The starting design is an 89-residue minibinder set against an HPt domain-containing protein from Bacillota. All the complexes here are computer models, and every binding outcome is a prediction drawn from them, not a measurement.

Target sequence: MVKRKMDIEAALSHLGGSKPLFDTLISGFYNQYSHVDDDIKKLLVTGNQEDARLLAHSIKGLSGNLGATELVEKSKALEVAIESDLNTKASDLKAFSKALNEVLEEIVRLLDEVDDAYEEWT

Starting binder sequence: MSEKERRRKRREKKFGPIPPRRNSIVQLPKFFEEFLEALREYIKEIAESGNGNKEELRRAGKIIRFIFRIVFKMARAAAIRARAEERAQ

Predicted structure:
């Protein structure tokens, strides 16, 4: 049995049960943050640790709104690792990226249920 | 084949295709338009399903505020990325 990476029922409940609002938010998350792990890595490599921390913090909050508990945990761990003024562990970023990709994959499945017509026109 | 391309192919093989990423700067106005349309539909459903009583309006208000907090987080994260790109110039 495949373990779900998003508590869709909880996320929908917070949005008043509105499928259009939910679909808009997951589409927006995908369109803007599908490569955010690379963005965080670039910020760390260029010495912009506070911006990297703030970006991880934002993903933590957004993940909670989407019901993506594991991504919340990995975002928090990554934020703490950046804030600790130690070298950010490759394992924290790798775990964040894995959790992110699992959420993105779930979003693709959800969008395929809704956006078949849009995808065929492009 | 680049490392980024290999990573994408592994993801697609394991989980299926992912729609192409859109440029986030160009997509923010489109995202807000889609969001406002979805919000308009939600408000219309509330108005049509209820008699406009105060309890339904209070609940709708809480949901609207929750949604705007989400939108704010998305906009803030996008601004962080844009600021970082300007400094790299």
């Amino acid at each position: 049995m495949v373990k779900r990476k998003m508590d869709i029922e909880a996320a929908l409940s917070h949005l008043g049960g509105s499928k259009p609002l939910f679909d808009t938010l997951i589409s927006g998350f995908y369109n803007q943050y599908s490569h955010v792990d690379d963005d965080i890595k670039k910020l760390l490599v260029t010495g912009n640790q506070e911006d990297a921390r703030l970006l991880a913090h934002s993903i933590k909050g957004l993940s909670g709104n989407l019901g993506a508990t594991e991504l919340v945990e990995k975002s928090k761990a990554l934020e703490v690792a950046i804030e600790s003024d130690l070298n950010t562990k490759a394992s924290d970023l790798k775990a964040f990226s894995k959790a992110l990709n699992e959420v993105l994959e779930e979003i693709v499945r959800l969008l395929d249920e809704v956006d078949d017509a849009y995808e065929e026109w492009t | 084949m680049s490392e980024k391309e290999r990573r994408r192919k592994r993801r697609e093989k394991k989980f299926g295709p992912i729609p192409p990423r859109r440029n986030s700067i160009v997509q923010l106005p489109k995202f807000f338009e889609e969001f406002l349309e979805a919000l308009r539909e939600y408000i219309k459903e509330i108005a049509e399903s209820g008699n406009g009583n105060k309890e339904e309006l209070r609940r709708a208000g809480k949901i609207i505020r929750f949604i705007f907090r989400i939108v704010f987080k998305m906009a803030r994260a996008a601004a962080i990325r844009a600021r970082a790109e300007e400094r790299a110039q």

The binder lays its second and third helices across a largely helical surface. On helix 2, F31, F35, A38 and Y42 cover the target from G16 to G28. On helix 3, I63, F66, I67, I70 and M74 meet a mostly nonpolar patch that includes target L15, L21, L25, F29 and L62. Farther along, binder R81 and R83 form salt bridges with target D39 and D51.

## Variant 1: positions 31 and 74

The binder changes F to D at position 31, which rests on target T24 and G28, and M to I at position 74, which contacts target F29, Y33 and L62. This variant scores below the starting design. It has no reliable modeled pose, so its contacts are unknown. A charge in place of a ring and a branched side chain in place of a flexible one could each disturb the fit.

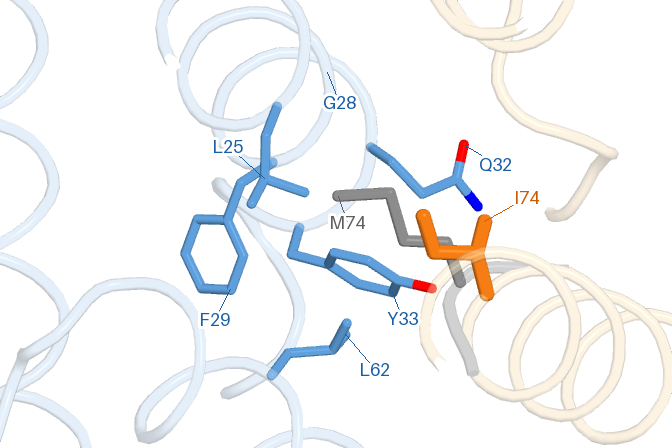
M to I at binder position 74 near target F29, Y33 and L62, with the old side chain gray, the new one orange and target residues blue. Each close-up shows one of several predicted models, with close polar atoms joined by dashes; the discussion ignores those that don't recur across predictions.

## Variant 2: positions 15, 17, 66 and 84

The binder's loop takes F to P at position 15 and P to G at position 17, neither in lasting contact with the target. Helix 3 takes F to V at position 66, against target H14, L15 and N65, and A to L at position 84, against target L43. Computed binding goes up sharply, and this becomes the best design so far.

The loop positions stay detached and V66 only grazes its neighbors, while L84 extends over target D39, K42 and L43. That broader packing is a plausible gain, though no substitution is tested alone.

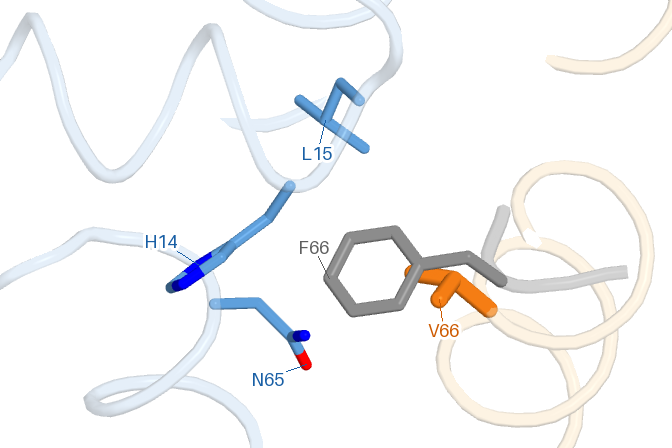
F to V at binder position 66, beside target H14, L15 and N65.

## Variant 3: position 87

The substitution is R to Q at position 87, where the arginine now only brushes target L43, N48 and D51. The variant scores level with the best design so far and is not kept. Q87 lightly touches target N48, and the charge here appears dispensable.

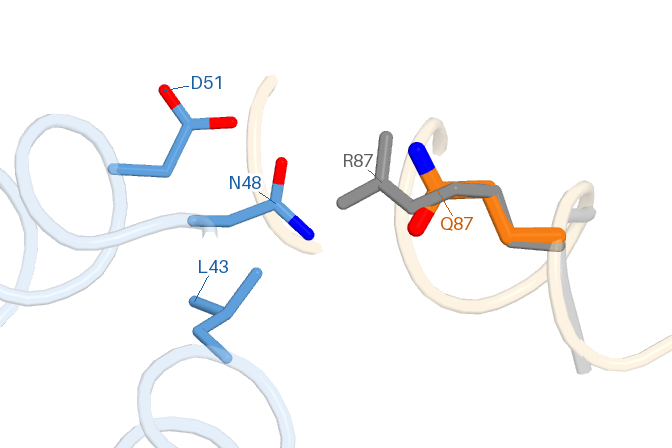
R to Q at binder position 87, near target L43, N48 and D51.

## Variant 4: positions 35 and 73

F to N at position 35 replaces a ring lying on target L21 and T24. K to H at position 73 replaces a lysine that lies along target G61 and L62 and hydrogen-bonds to N65. The variant is expected to be a much weaker binder and is dropped.

N35 hardly reaches the target, and H73 contacts target S58, G61 and L62 without the hydrogen bond. Lost nonpolar cover over target L21 is a likely cost, but either substitution may contribute.

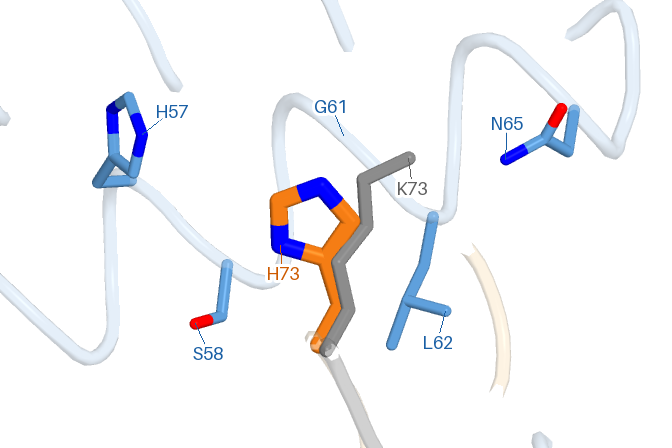
K to H at binder position 73, near target S58, G61, L62 and N65.

## Variant 5: positions 31 and 81

F to D at position 31, over target T24 and G28, comes with R to I at position 81, whose arginine hydrogen-bonds to target Q32, leans on Y33 and pairs with D39. Computed binding goes down, and both are discarded.

The pose shifts and D31 holds no stable contact. I81 sits against target Y33, D39 and L55, but its side chain cannot hydrogen-bond. Both variants with D31 fare worse, which casts suspicion on it without isolating it.

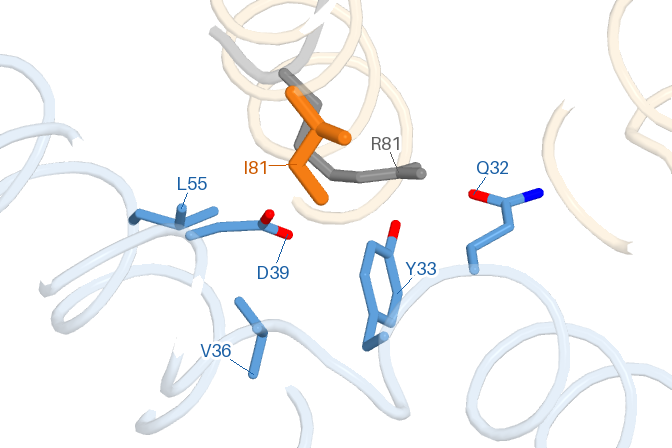
R to I at binder position 81, among target Q32, Y33, D39 and L55.

## Variant 6: positions 4, 7, 39 and 63

This variant makes K to H at position 4, clear of the target; R to Y at position 7, paired with target D116; L to M at position 39, grazing target L21; and I to A at position 63, seated on target L15 and G16. It is predicted to bind far more weakly and is set aside.

H4 and Y7 both reach target Y30, and Y7 also covers V108, L111 and D112, while binder R11 loses its salt bridge to D112. M39 stays marginal and A63 scarcely meets the target. The new helix 1 contacts may fail to repay the packing lost at position 63.

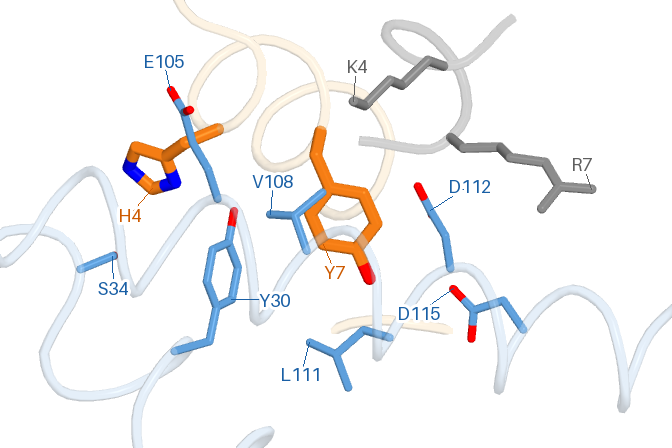
R to Y at binder position 7 and K to H at position 4, near target Y30, V108 and D112, with the old binder overlaid on the new pose.

## Variant 7: position 67

I to V at position 67 shortens a side chain that rests on target L21. The variant is predicted to bind more tightly and becomes the best design so far. V67 still rests on that leucine. Removing a methyl group may ease crowding, though the contacts show no clear cause.

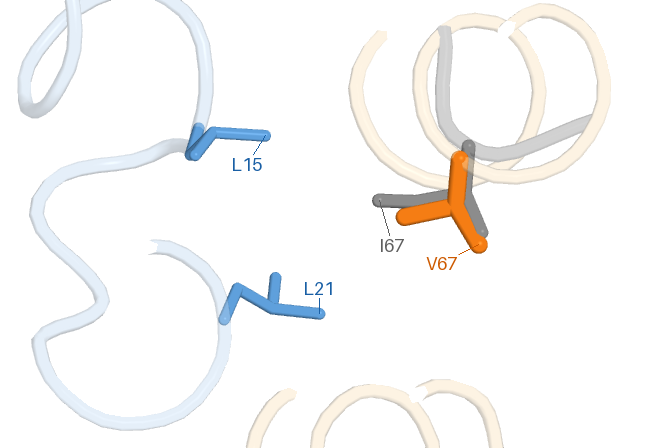
I to V at binder position 67, beside target L15 and L21.

## Variant 8: position 42

Y to F at position 42 removes the hydroxyl from a ring lying against target G16. The variant scores far below the best design so far, so tyrosine stays.

F42 touches target G16, S18 and L21, but elsewhere binder P19, R22 and M74 lose contacts. The hydroxyl may help position the binder, although no hydrogen bond from it to the target is seen, and the size of the drop remains unexplained.

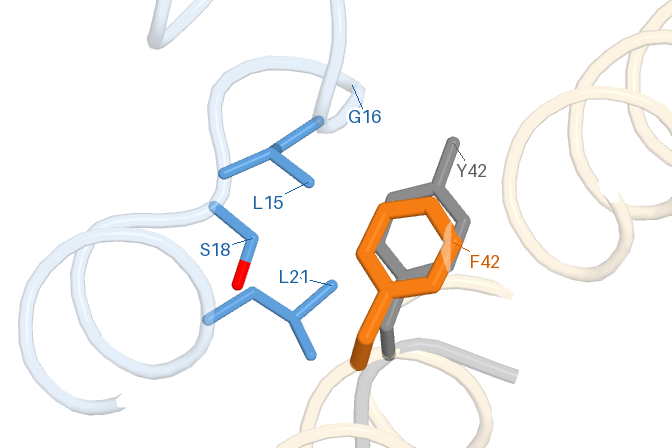
Y to F at binder position 42, near target G16, S18 and L21.

## Variant 9: positions 7, 8, 18 and 39

The substitutions are R to P at position 7, R to Y at position 8, I to T at position 18 and L to I at position 39. In that order, the old residues skim target D115, contact D112, contact L104 and skim L21. This variant is expected to be a weaker binder and is not retained.

P7 is detached, the other replacements touch only lightly, and binder F35 loses its packing on target L21. Proline may distort helix 1, but its effect cannot be separated from the rest.

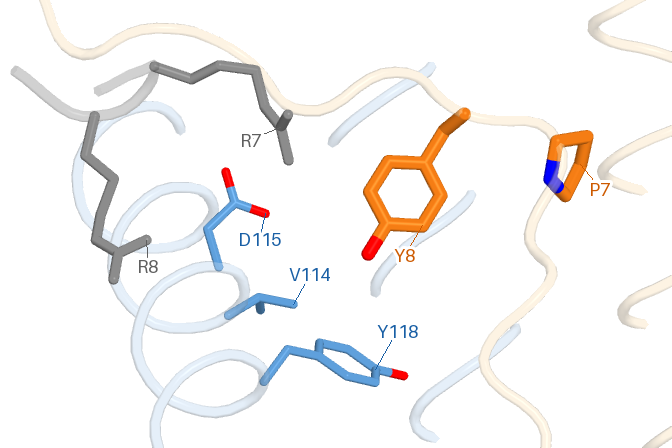
R to Y at binder position 8 and R to P at position 7, near target V114, D115 and Y118, with the old binder overlaid on the new pose.

## Variant 10: position 20

P to M at position 20 alters a loop residue that just reaches target H35. Computed binding is essentially unchanged, and proline stays. M20 finds no lasting partner, and binder P19 and R21 lose contacts, suggesting that this stretch contributes little.

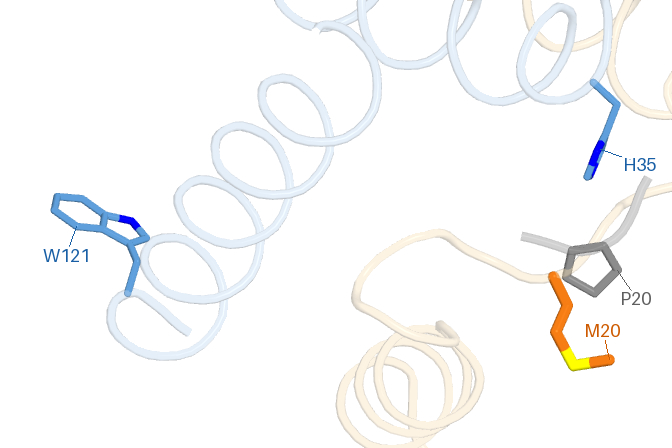
P to M at binder position 20, near target H35 and W121.

## Variant 11: positions 11, 22, 34 and 76

R to F at position 11 replaces an arginine paired with target D112 and D115. It comes with R to S at position 22, against target N31; E to I at position 34, grazing target T24; and R to Y at position 76, hydrogen-bonded to target S58. The combination scores below the best design so far and is dropped.

F11 brushes target Y30, S22 hydrogen-bonds to the backbone of target N31, and I34 and Y76 lie on target T24 and L54 respectively. The new packing may not make up for the lost polar contacts, but the cause is unresolved.

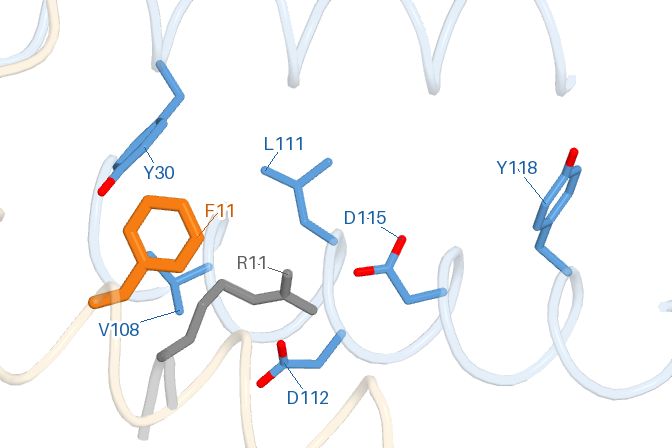
R to F at binder position 11, near target Y30, D112 and D115.

## Variant 12: positions 10, 31, 63 and 81

Here the binder takes R to F at position 10, away from the target; F to N at position 31, on target T24 and G28; I to V at position 63, on target L15 and G16; and R to Q at position 81, engaged with target Q32, Y33 and D39. The variant scores about the same as the best design so far, which stands.

The pose shifts and F10 stays free. N31 hydrogen-bonds to the backbone of target T24, V63 keeps target L15, and Q81 hydrogen-bonds to target Q32 and D39. Unlike the earlier D31, A63 and I81, these replacements all retain packing or hydrogen bonding of the kind each site accepts, which may be why they are tolerated together.

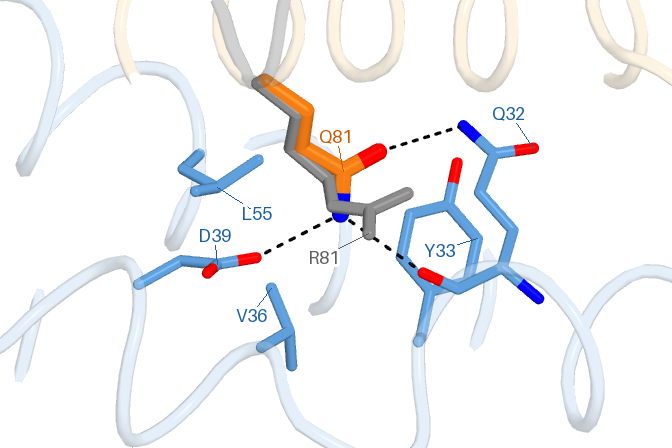
R to Q at binder position 81, near target Q32, Y33 and D39.

## Variant 13: position 7

R to K at position 7 keeps the charge of a residue only skimming target D115. Computed binding holds steady, and lysine is not adopted. K7 has no persistent contact, so there was probably little to lose.

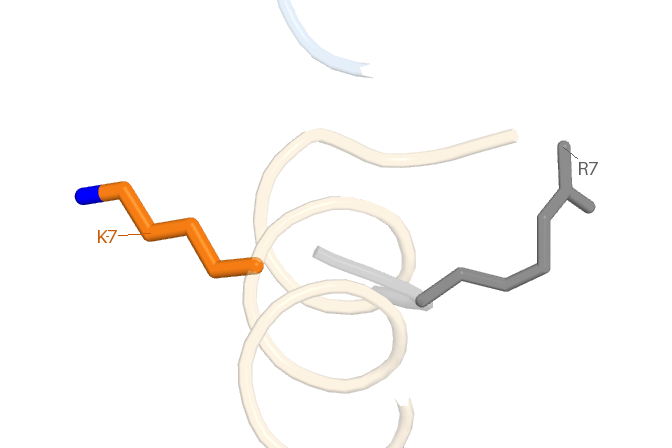
R to K at binder position 7, with the old binder overlaid on the new pose and no target residue close enough to draw.

## Variant 14: positions 34 and 88

E to Q at position 34, grazing target T24, accompanies A to Q at position 88, clear of the target. The variant is predicted to bind about as tightly as before and is not kept. Q34 and Q88 merely brush target T24 and K42 respectively, as befits peripheral positions.

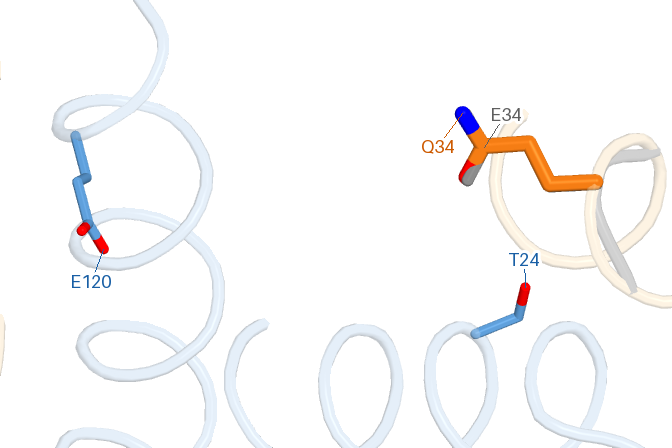
E to Q at binder position 34, near target T24 and E120.

## Variant 15: position 11

R to E at position 11 reverses the charge of the residue paired with target D112 and D115. Computed binding hardly moves, and arginine stays. E11 makes no lasting contact. Exposed salt bridges compete with water and may add little, so their loss alone probably does not explain variant 11.

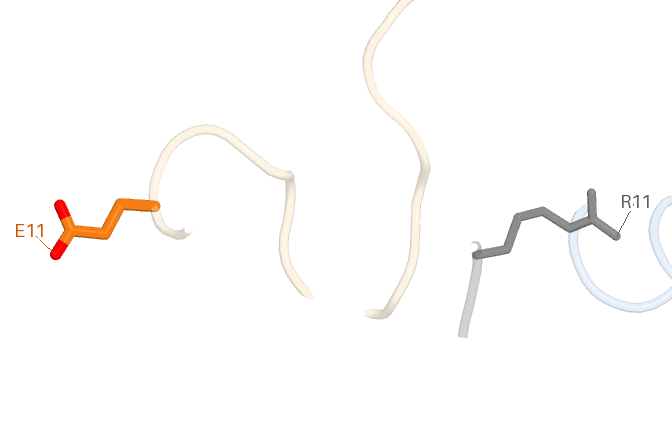
R to E at binder position 11, with the old binder overlaid on the new pose and no target residue close enough to draw.

## Variant 16: position 5

E to Q at position 5 neutralizes a residue with no regular target contact. The result scores on a par with the best design so far and is not carried forward. Q5 also stays off the target, consistent with an indifferent position.

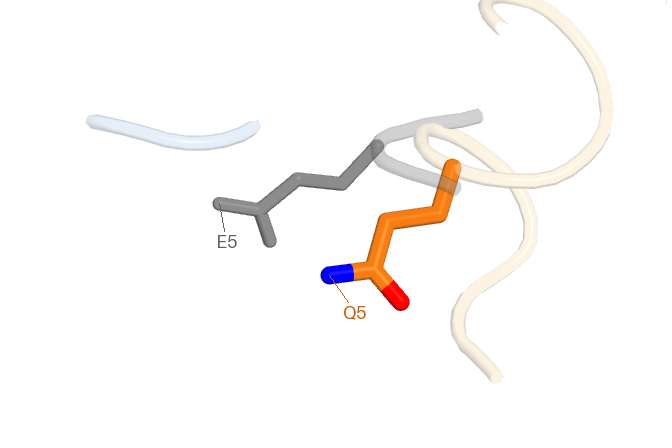
E to Q at binder position 5, with no target residue close enough to draw.

## Variant 17: positions 73 and 77

K to Q at position 73, against target G61 and L62, is combined with A to D at position 77, against target Y33. The variant is expected to be a stronger binder and becomes the best design so far.

Q73 makes only glancing contacts, whereas D77 hydrogen-bonds to target Y33 and S58 and rests against Y33 and L55. Binder I70, R76 and I80 also gain packing. A carboxylate suits those target hydroxyls and probably helps, although the shorter side chain at position 73 may share the credit.

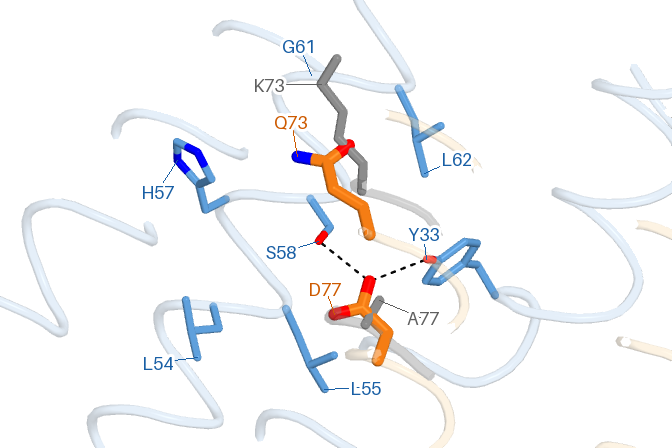
A to D at binder position 77 and K to Q at position 73, near target Y33, L55, S58 and L62.

## The resulting design

Variant 17 is the best overall, carrying P15, G17, V66 and L84 from variant 2, V67 from variant 7, and its own Q73 and D77. It scores far above the starting design, and its interface is modeled with confidence.

Final binder sequence: MSEKERRRKRREKKPGGIPPRRNSIVQLPKFFEEFLEALREYIKEIAESGNGNKEELRRAGKIIRVVFRIVFQMARDAAIRARLEERAQ

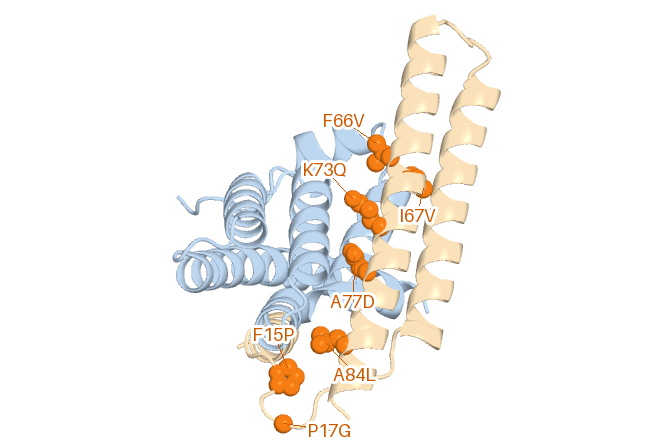
The final complex, with the target pale blue, the binder pale orange and side chains that differ from the start as orange spheres.

## What the target asks of a binder

The predictions favor nonpolar cover over target L15, L21, L25 and L62, supplied by binder F35, A38, I63, I70 and M74. Bigger is not always better: valine beats isoleucine at position 67 and accompanies a large gain at position 66. Position 42 strongly prefers tyrosine to phenylalanine.

Farther along helix 3, they favor polar groups with matching partners: D77 for target Y33 and S58, and a hydrogen-bonding side chain at position 81 for target Q32 and D39. Beside these, binder I80 and L84 cover target L43, and binder R83 pairs with target D51. The charges at binder positions 5, 11 and 87 seem to matter little.

The clearest substitution to avoid is Y to F at position 42. Binder D31, N35, A63, I74, I81 and P7 also warrant caution, though each appears only alongside other changes in variants predicted to bind more weakly.